# Mutations in a minibinder against a 4-vinyl reductase (4VR) domain protein

The target is a 4-vinyl reductase 4VR domain-containing protein from Cyanophyceae.

Target sequence: MIDVKALISAQPSKGNYFAPDIYLQGDNEFGLLENRSGARLIALPDTLIRGLFTALDSELGIGAGVALTACGKTWGSAFYKRFADELQEYYGKPIQAMEMVEFLQTFKQCWKTHGYGLVEIDLKYYQNGFIGAEVVNSPFIACAPQGKNPMGFLEAGILAAFFSQLTGENLHCEQTTCESLGAEKNLFILGLKERLKPVSAWLTEGHDHATIMELLCRQQG

Starting binder sequence: MTREERREERREEWDELEEEYDNSPEGKEYDREIEENRHSPNYPKAFKPFIEANRHIRKREGLD

Predicted complex (target, then binder):
């Protein structure tokens, strides 16, 4: 069994491609913000995001979550493609030759530099077909309605798309804890849709994230 | 209507909306890209046990 902590805590052999002072580039003459590969970026205040999420919730109800998950899938697919191209160019080798630590550490650096908070990937159950993720300081969840239900729809869509594109497995992402409900972290489980179906019921029964991961693995999967 | 009945109605509404997305041009393109990557794998070798585990389950459950 791979030691997950050692895998994700090791330092990459190269510097940080996503270091903010190098990755984020402005051209004030033309009013542009771009990343180092020339892709257009936008700096938005959280009040715009809050207004958008409030309007979606008001107009779509439960459909807001579906729409945000779909939006996250579009973002995650584009994110994966750009990330994979930039990584191969920077490391000078194909993705197949990259070590897990190089890949996951740069993913975390990229997430952080874009201002999405901090992300960690939990590989404890990956040989059983599940990947866990944790996010803290999400600006999207912070801007979402508080105290109602988990609100990590964008992150769920992004994570599902990223790891589905990476692996060729059509993965779904369920959120098990949320900062919008007072939790310390936003926790997610990635896996095949049919395998994740009982997660919602298990959360209602009061099981925590770790117990749910163990129950999922006991489905002989 | 009870709380449990309202939750079941919301779950059904969610599933209907999700299916609409899956059948949209965007949802179909999303699935097509994943399928393309499945047949042309481009991933760090350490992900192989994860991919093999999910492939085995998909075949067993008829989810291909």
């Amino acid at each position: 069994m791979i030691d997950v902590k050692a895998l994700i805590s090791a330092q990459p052999s190269k510097g940080n491609y996503f270091a903010p002072d190098i990755y984020l580039q402005g051209d004030n003459e033309f009013g542009l913000l771009e990343n180092r590969s020339g892709a257009r970026l936008i700096a938005l205040p959280d009040t715009l995001i809050r207004g958008l999420f409030t309007a979606l919730d008001s107009e779509l109800g439960i459909g807001a979550g579906v729409a945000l998950t779909a939006c996250g899938k579009t973002w995650g697919s584009a994110f994966y493609k750009r990330f994979a191209d930039e990584l191969q160019e920077y490391y000078g080798k194909p993705i197949q030759a990259m070590e897990m630590v190089e890949f996951l550490q740069t993913f975390k650096q990229c997430w952080k530099t874009h201002g999405y908070g901090l992300v960690e990937i939990d590989l404890k159950y990956y040989q059983n077909g599940f990947i866990g993720a944790e996010v803290v300081n999400s600006p999207f969840i912070a801007c979402a309605p508080q105290g109602k239900n988990p609100m990590g729809f964008l992150e769920a869509g992004i994570l599902a798309a990223f790891f589905s594109q990476l692996t060729g497995e059509n993965l779904h992402c369920e959120q098990t804890t949320c900062e919008s409900l007072g939790a310390e972290k936003n926790l997610f489980i990635l896996g095949l849709k049919e395998r994740l179906k009982p997660v919602s019921a298990w959360l209602t029964e009061g099981h925590d994230h770790a117990t749910i991961m163990e129950l999922l693995c006991r489905q002989q999967g | 209507m009870t709380r449990e009945e309202r939750r079941e109605e919301r779950r059904e509404e969610w599933d209907e909306l999700e299916e609409e997305y899956d059948n949209s041009p965007e949802g179909k393109e999303y699935d097509r890209e994943i399928e393309e990557n499945r047949h042309s794998p481009n991933y760090p070798k350490a992900f192989k046990p994860f991919i093999e585990a999910n492939r085995h389950i998909r075949k067993r459950e008829g989810l291909d």

All structures and outcomes here come from a prediction model, not from measurement, and real binding may differ.

1. Y21K+N37V+F50V is made on the starting design, where Y21 touches target A70, N37 hydrogen bonds to target Q165, and F50 lies among target Y126, G129, F130, I131, T167 and L171. Predicted binding is reduced, and the starting design remains the current lead. K21 still meets target A70 and V37 moves to target G168, but V50 reaches only target Y126 and I131. Valine probably underfills this largely hydrophobic patch, though its effect is not isolated.

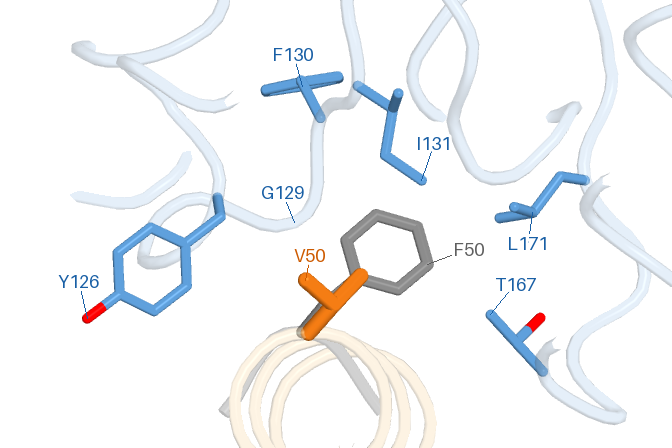
Binder F50V beside target Y126, F130, I131 and L171, with the old side chain in gray, the new one in orange and target residues in blue. Only one of the repeated predictions is pictured each time, with dashes for its possible hydrogen bonds; the text follows the consensus of the predictions, so the two can differ.

2. N37L+F50Y+L63M changes the same N37 and F50, along with L63, which rests on target E194. The candidate is a far poorer predicted binder and is dropped. The binder shifts, leaving target I62 and bringing L37 to target V101, while Y50 keeps the old ring's neighbors except target L171. The added hydroxyl may suit that patch badly, but any of the mutations could drive the shift.

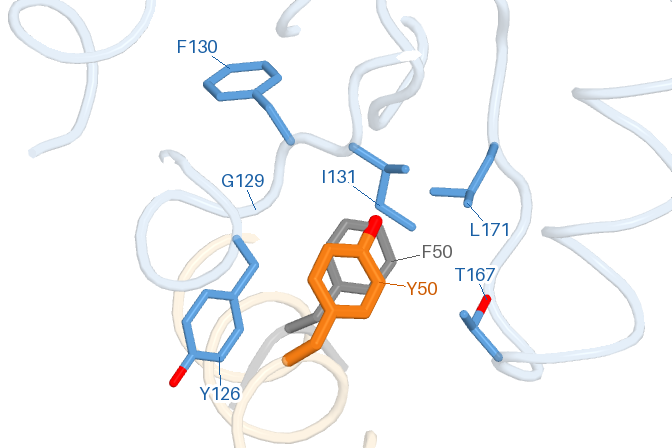
Binder F50Y with target Y126, F130, I131, T167 and L171.

3. Y43F removes the hydroxyl from a binder loop residue that lies against target L166. By the model, this candidate is less likely to bind, so Y43 stays. F43 only grazes target Q96, and binder N42 loses its contacts with target I95 and Q96, while binder F47 gains target Y126 and T167. The loop seems to rearrange, and the mixed gains and losses do not clearly explain the result.

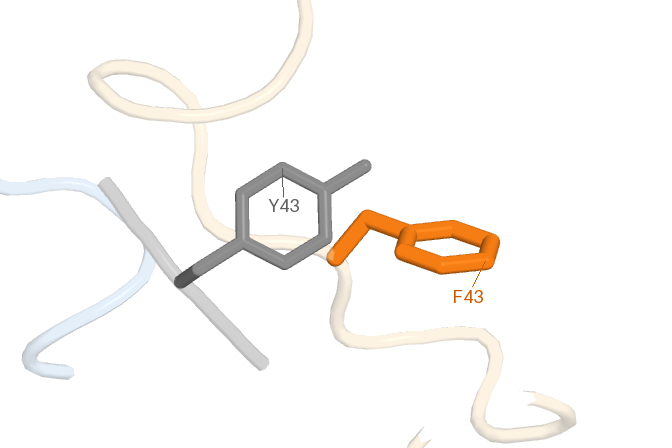
Binder Y43F, with the old binder laid onto the new pose.

4. N42V+P44S+R60G replaces N42, which touches target I95 and hydrogen bonds to target Q96; P44, which sits on target I95 and F103; and R60, which bonds to the backbone of target Q220. Predicted binding is greatly reduced, and nothing is kept. The model cannot place the binder reliably. A looser loop, or a third helix weakened by glycine, could be responsible.

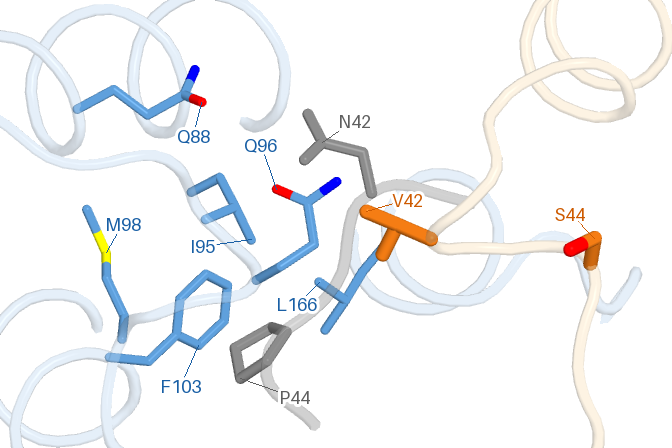
Binder N42V+P44S laid onto the earlier pose, near target I95, Q96 and F103.

5. In E9D+W14Y+E61L, only W14 starts with steady contacts, lying in the first helix against target I62, G65, V66 and F153. Predicted binding is improved, and this candidate becomes the current lead. Y14 covers the same residues, L61 gains a contact with target G221, and D9 has no steady partner. A smaller aromatic ring appears sufficient at position 14, but the gain cannot be assigned to one mutation.

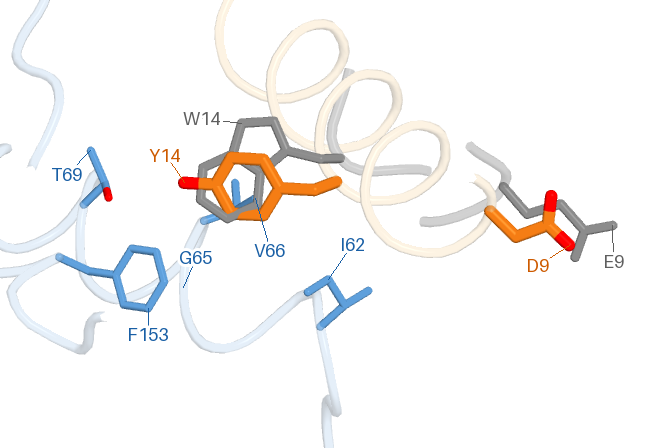
Binder W14Y+E9D with target I62, G65, V66, T69 and F153.

6. Y21N+I34N+R60H alters each binder helix. Y21 lies on target A70 and K73, I34 on target S164, G168, E169 and N170, and R60 bonds to the backbone of target Q220. The candidate is much less likely to bind, by the model, and is discarded. No dependable arrangement of the complex emerges. Exchanging packing side chains for small, polar asparagines plausibly costs buried surface, although H60 may contribute.

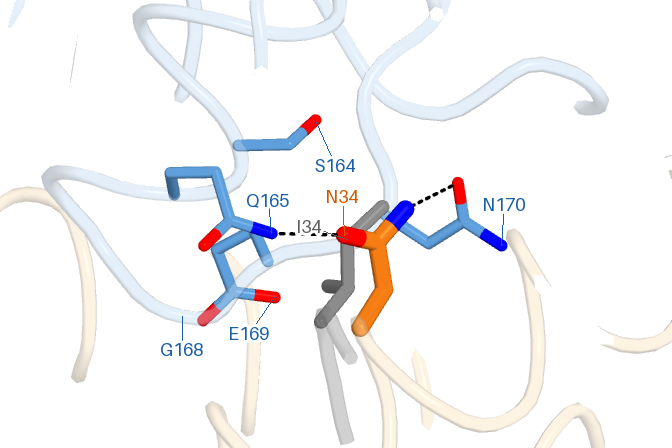
Binder I34N with target S164, G168, E169 and N170.

7. R10Y+Y14F+Y43W changes R10, which brushes target I62; Y14, on the patch around target V66; and Y43, on target L166. Predicted binding is essentially unchanged, and the current lead stands. Y10 settles against target I62, F14 keeps the tyrosine's packing partners, and W43 adds target T167. Binder R38 also gains a salt bridge to target E169. The hydroxyl at position 14 looks dispensable, unless the other mutations offset its loss.

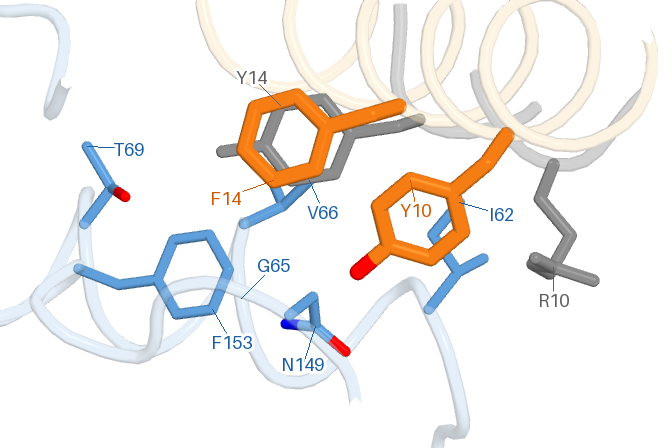
Binder Y14F+R10Y with target I62, G65, V66 and F153.

8. Y14R+Y21K+R38E puts charges in place of the first-helix rings around target V66 and A70, and reverses the charge of R38, which touches target G168. The result is a much poorer predicted binder and is set aside. R14 retains only target I62, K21 only target A70, and E38 stays on target G168. Binder E18 loses its salt bridge to target K193, and binder Y30 its hydrogen bond to target A161. Charged side chains probably cover this nonpolar surface less well than rings do.

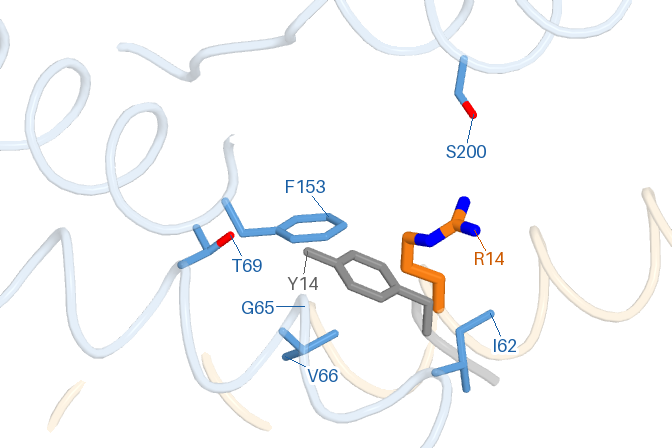
Binder Y14R with target I62, G65, V66 and F153.

9. N37K replaces the second-helix asparagine that hydrogen bonds to both the backbone and the side chain of target Q165. The model finds this candidate more likely to bind, making it the current lead. K37 lies against target Q165 without those bonds, and the binder loop loses backbone hydrogen bonds to target Q96 and Y80. The gain belongs to this mutation, yet the contacts do not readily explain it. Lysine's long side chain may simply fit better here.

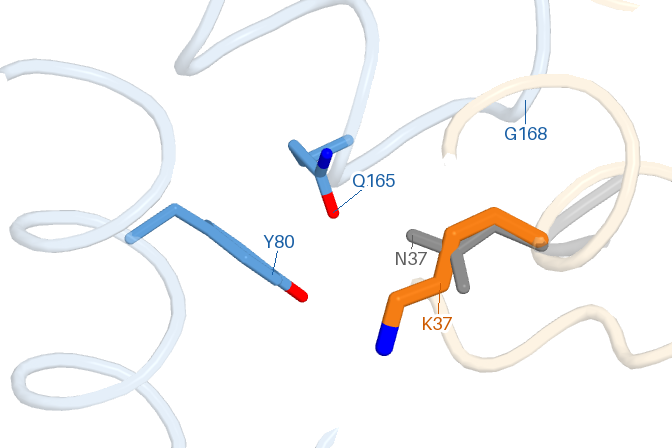
Binder N37K with target Y80, Q165 and G168.

10. Y14Q+K37E+L63I changes Y14, which now hydrogen bonds to target T69 as well as covering its hydrophobic patch; K37, on target Q165; and L63, on target E194. Predicted binding is sharply reduced, so the current lead is retained. The binder moves, with Q14 bonding to the backbone of target R36 and E37 meeting target V101, while I63 remains on target E194. Losing the ring may release the first helix, though the charge reversal could also matter.

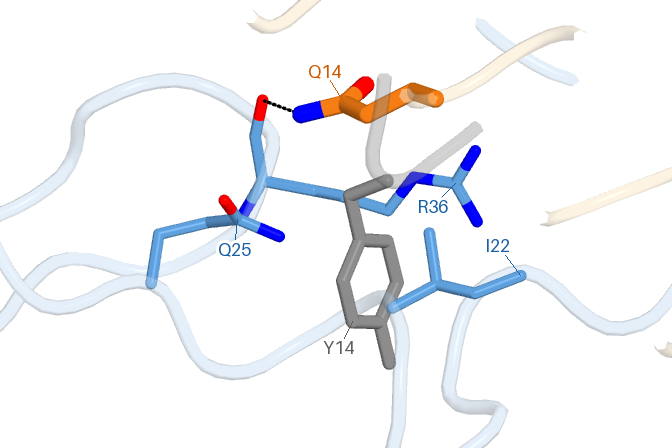
Binder Y14Q near target I22, Q25 and R36, with the old binder laid onto the new pose.

11. R38Q+Y43L+K45Y replaces R38, which touches target G168 and forms a salt bridge with target E169; Y43, on target L166; and K45, in slight contact with target Q96. This is a far poorer predicted binder and is not carried forward. In a shifted complex, L43 nestles among target I95, M98, M100 and F103, Q38 skims target V101, and Y45 has no steady partner. The leucine's new packing apparently fails to offset losses elsewhere, such as binder E13 leaving target I62.

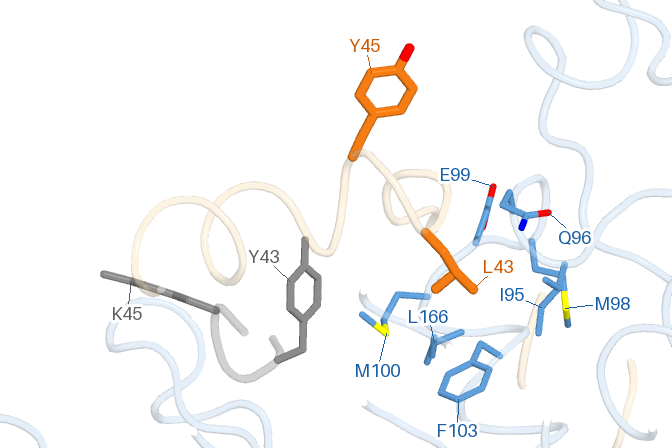
Binder Y43L+K45Y near target I95, M98, M100 and F103, with the old binder laid onto the new pose.

12. K45Y+F50D+I51D changes K45, beside target Q96, and two third-helix residues: F50, in the patch around target I131, and I51, on target T167. By the model, the candidate is far less likely to bind, and it is dropped. Its position on the target is uncertain. Adjacent carboxylates would be costly to bury where hydrophobic side chains sat, which is the likeliest explanation.

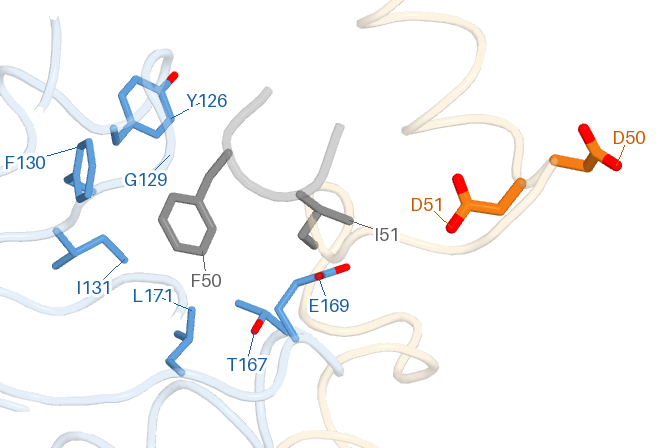
Binder F50D+I51D laid onto the earlier pose, near target Y126, I131, T167 and L171.

13. K28R changes a second-helix residue with no lasting target contact. Predicted binding is about the same, and the current lead keeps K28. Arginine finds no steady partner either, as might be expected of a charge-preserving swap outside the interface.

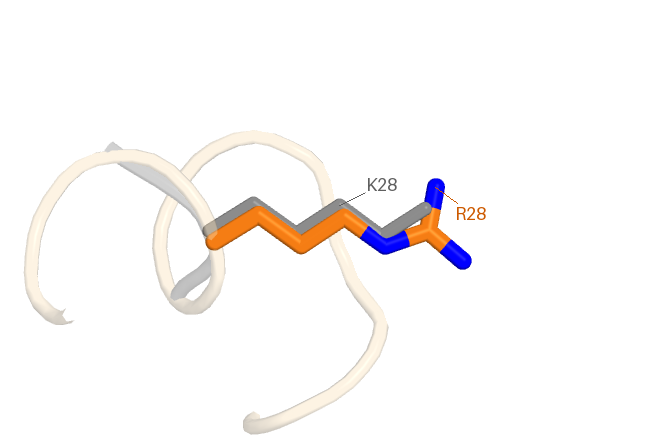
Binder K28R in close-up.

14. F47P replaces a binder loop ring that rests on target M100 and L166. Predicted binding is strongly reduced, and F47 stays. The model no longer settles on a trustworthy complex. Proline removes the aromatic surface and restricts the backbone, and either effect could account for the loss.

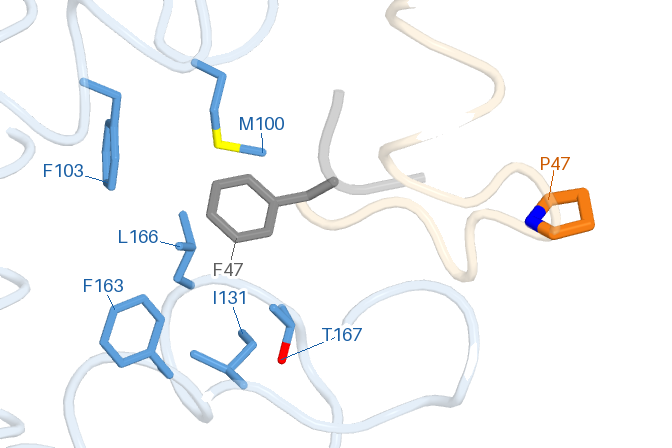
Binder F47P laid onto the earlier pose, near target M100, F103, F163 and L166.

15. R11G+K28R+Y43P changes R11, which forms a salt bridge with target E174 and touches target S200; K28, which has no steady contact; and Y43, on target L166. The candidate is a better predicted binder and becomes the current lead. G11 and R28 have no steady partners, and P43 only brushes target Q96. However, binder P44 moves from target I95 to L166, and binder K45 gains a backbone hydrogen bond to target Q96 and a salt bridge to target E99. Proline may shape the loop so that its neighbors fit better. K28R alone made little difference, but R11G and Y43P are not separated.

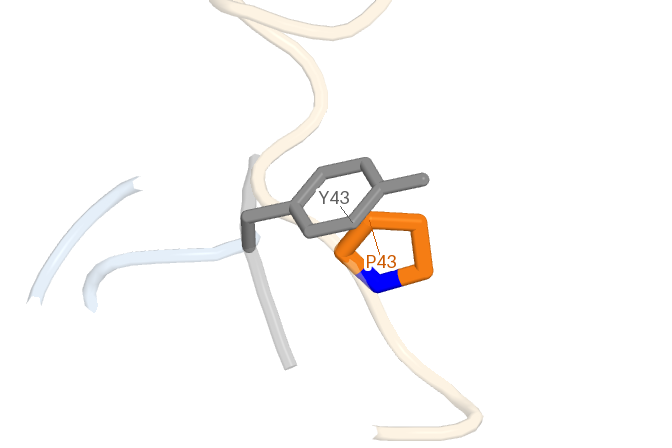
Binder Y43P, with the old binder laid onto the new pose.

16. F50D, now on its own, replaces the ring lying among target Y126, G129, F130, I131, T167 and L171. The model rates this candidate much less likely to bind, and the current lead holds. The binder again cannot be placed with confidence. This mutation alone is enough for a large loss, probably because it removes hydrophobic packing and brings a charge to the patch.

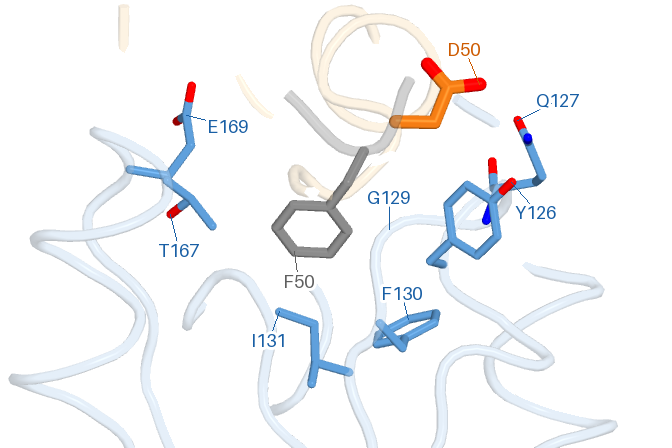
Binder F50D with target Y126, G129, F130, I131 and T167.

17. R7Y+D9S+F47W changes R7 and D9, neither in steady contact, and F47, now surrounded by target M100, F103, Y126, I131, F163, L166 and T167. Predicted binding is effectively unchanged, and the mutations are not kept. W47 keeps those neighbors and adds target L123, while Y7 and S9 remain unengaged. The pocket seems to accept a larger ring without evident benefit.

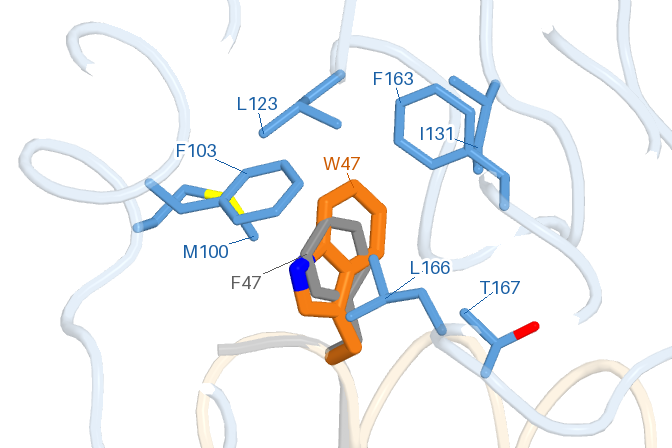
Binder F47W with target M100, F103, L123, F163 and L166.

The best design overall is candidate 15, which carries E9D+R11G+W14Y+K28R+N37K+Y43P+E61L. It is a far better predicted binder than the starting design, and its interface is modelled with confidence.

Final binder sequence: MTREERREDRGEEYDELEEEYDNSPEGREYDREIEEKRHSPNPPKAFKPFIEANRHIRKRLGLD

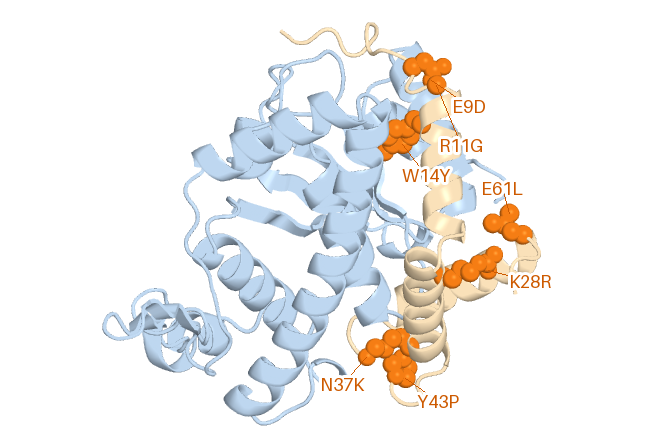
The final complex, with the target in pale blue, the binder in pale orange and side chains that differ from the start as orange spheres.

The predictions favor aromatic anchors on this target's hydrophobic patches. Binder F47 fills the pocket around target M100, F103, F163 and L166, and binder F50 covers the adjoining surface around target Y126, I131 and L171. Single mutations support the importance of both. Tryptophan appears tolerated at binder position 47, whereas every candidate replacing F50 fares worse. Binder position 14, on target I62, G65, V66 and F153, appears to accept tryptophan, tyrosine or phenylalanine.

Around these anchors, the model favors lysine at binder position 37, against target Q165. Combined mutations give weaker support for keeping binder Y21 and I34 as packing residues, and for proline at position 43 and leucine at 61. The final design also has salt bridges from binder D22, E33, K45 and R58 to target K193, K81, E99 and E169, respectively, though none is tested alone.

The predictions argue most clearly against proline at binder position 47 and aspartate at 50. Candidates with charged or amide side chains at binder positions 14, 21 or 34 also fare poorly, always alongside other mutations. Added contacts do not by themselves ensure improved predicted binding, and every candidate that shifts the binder's overall position on the target is a far poorer predicted binder.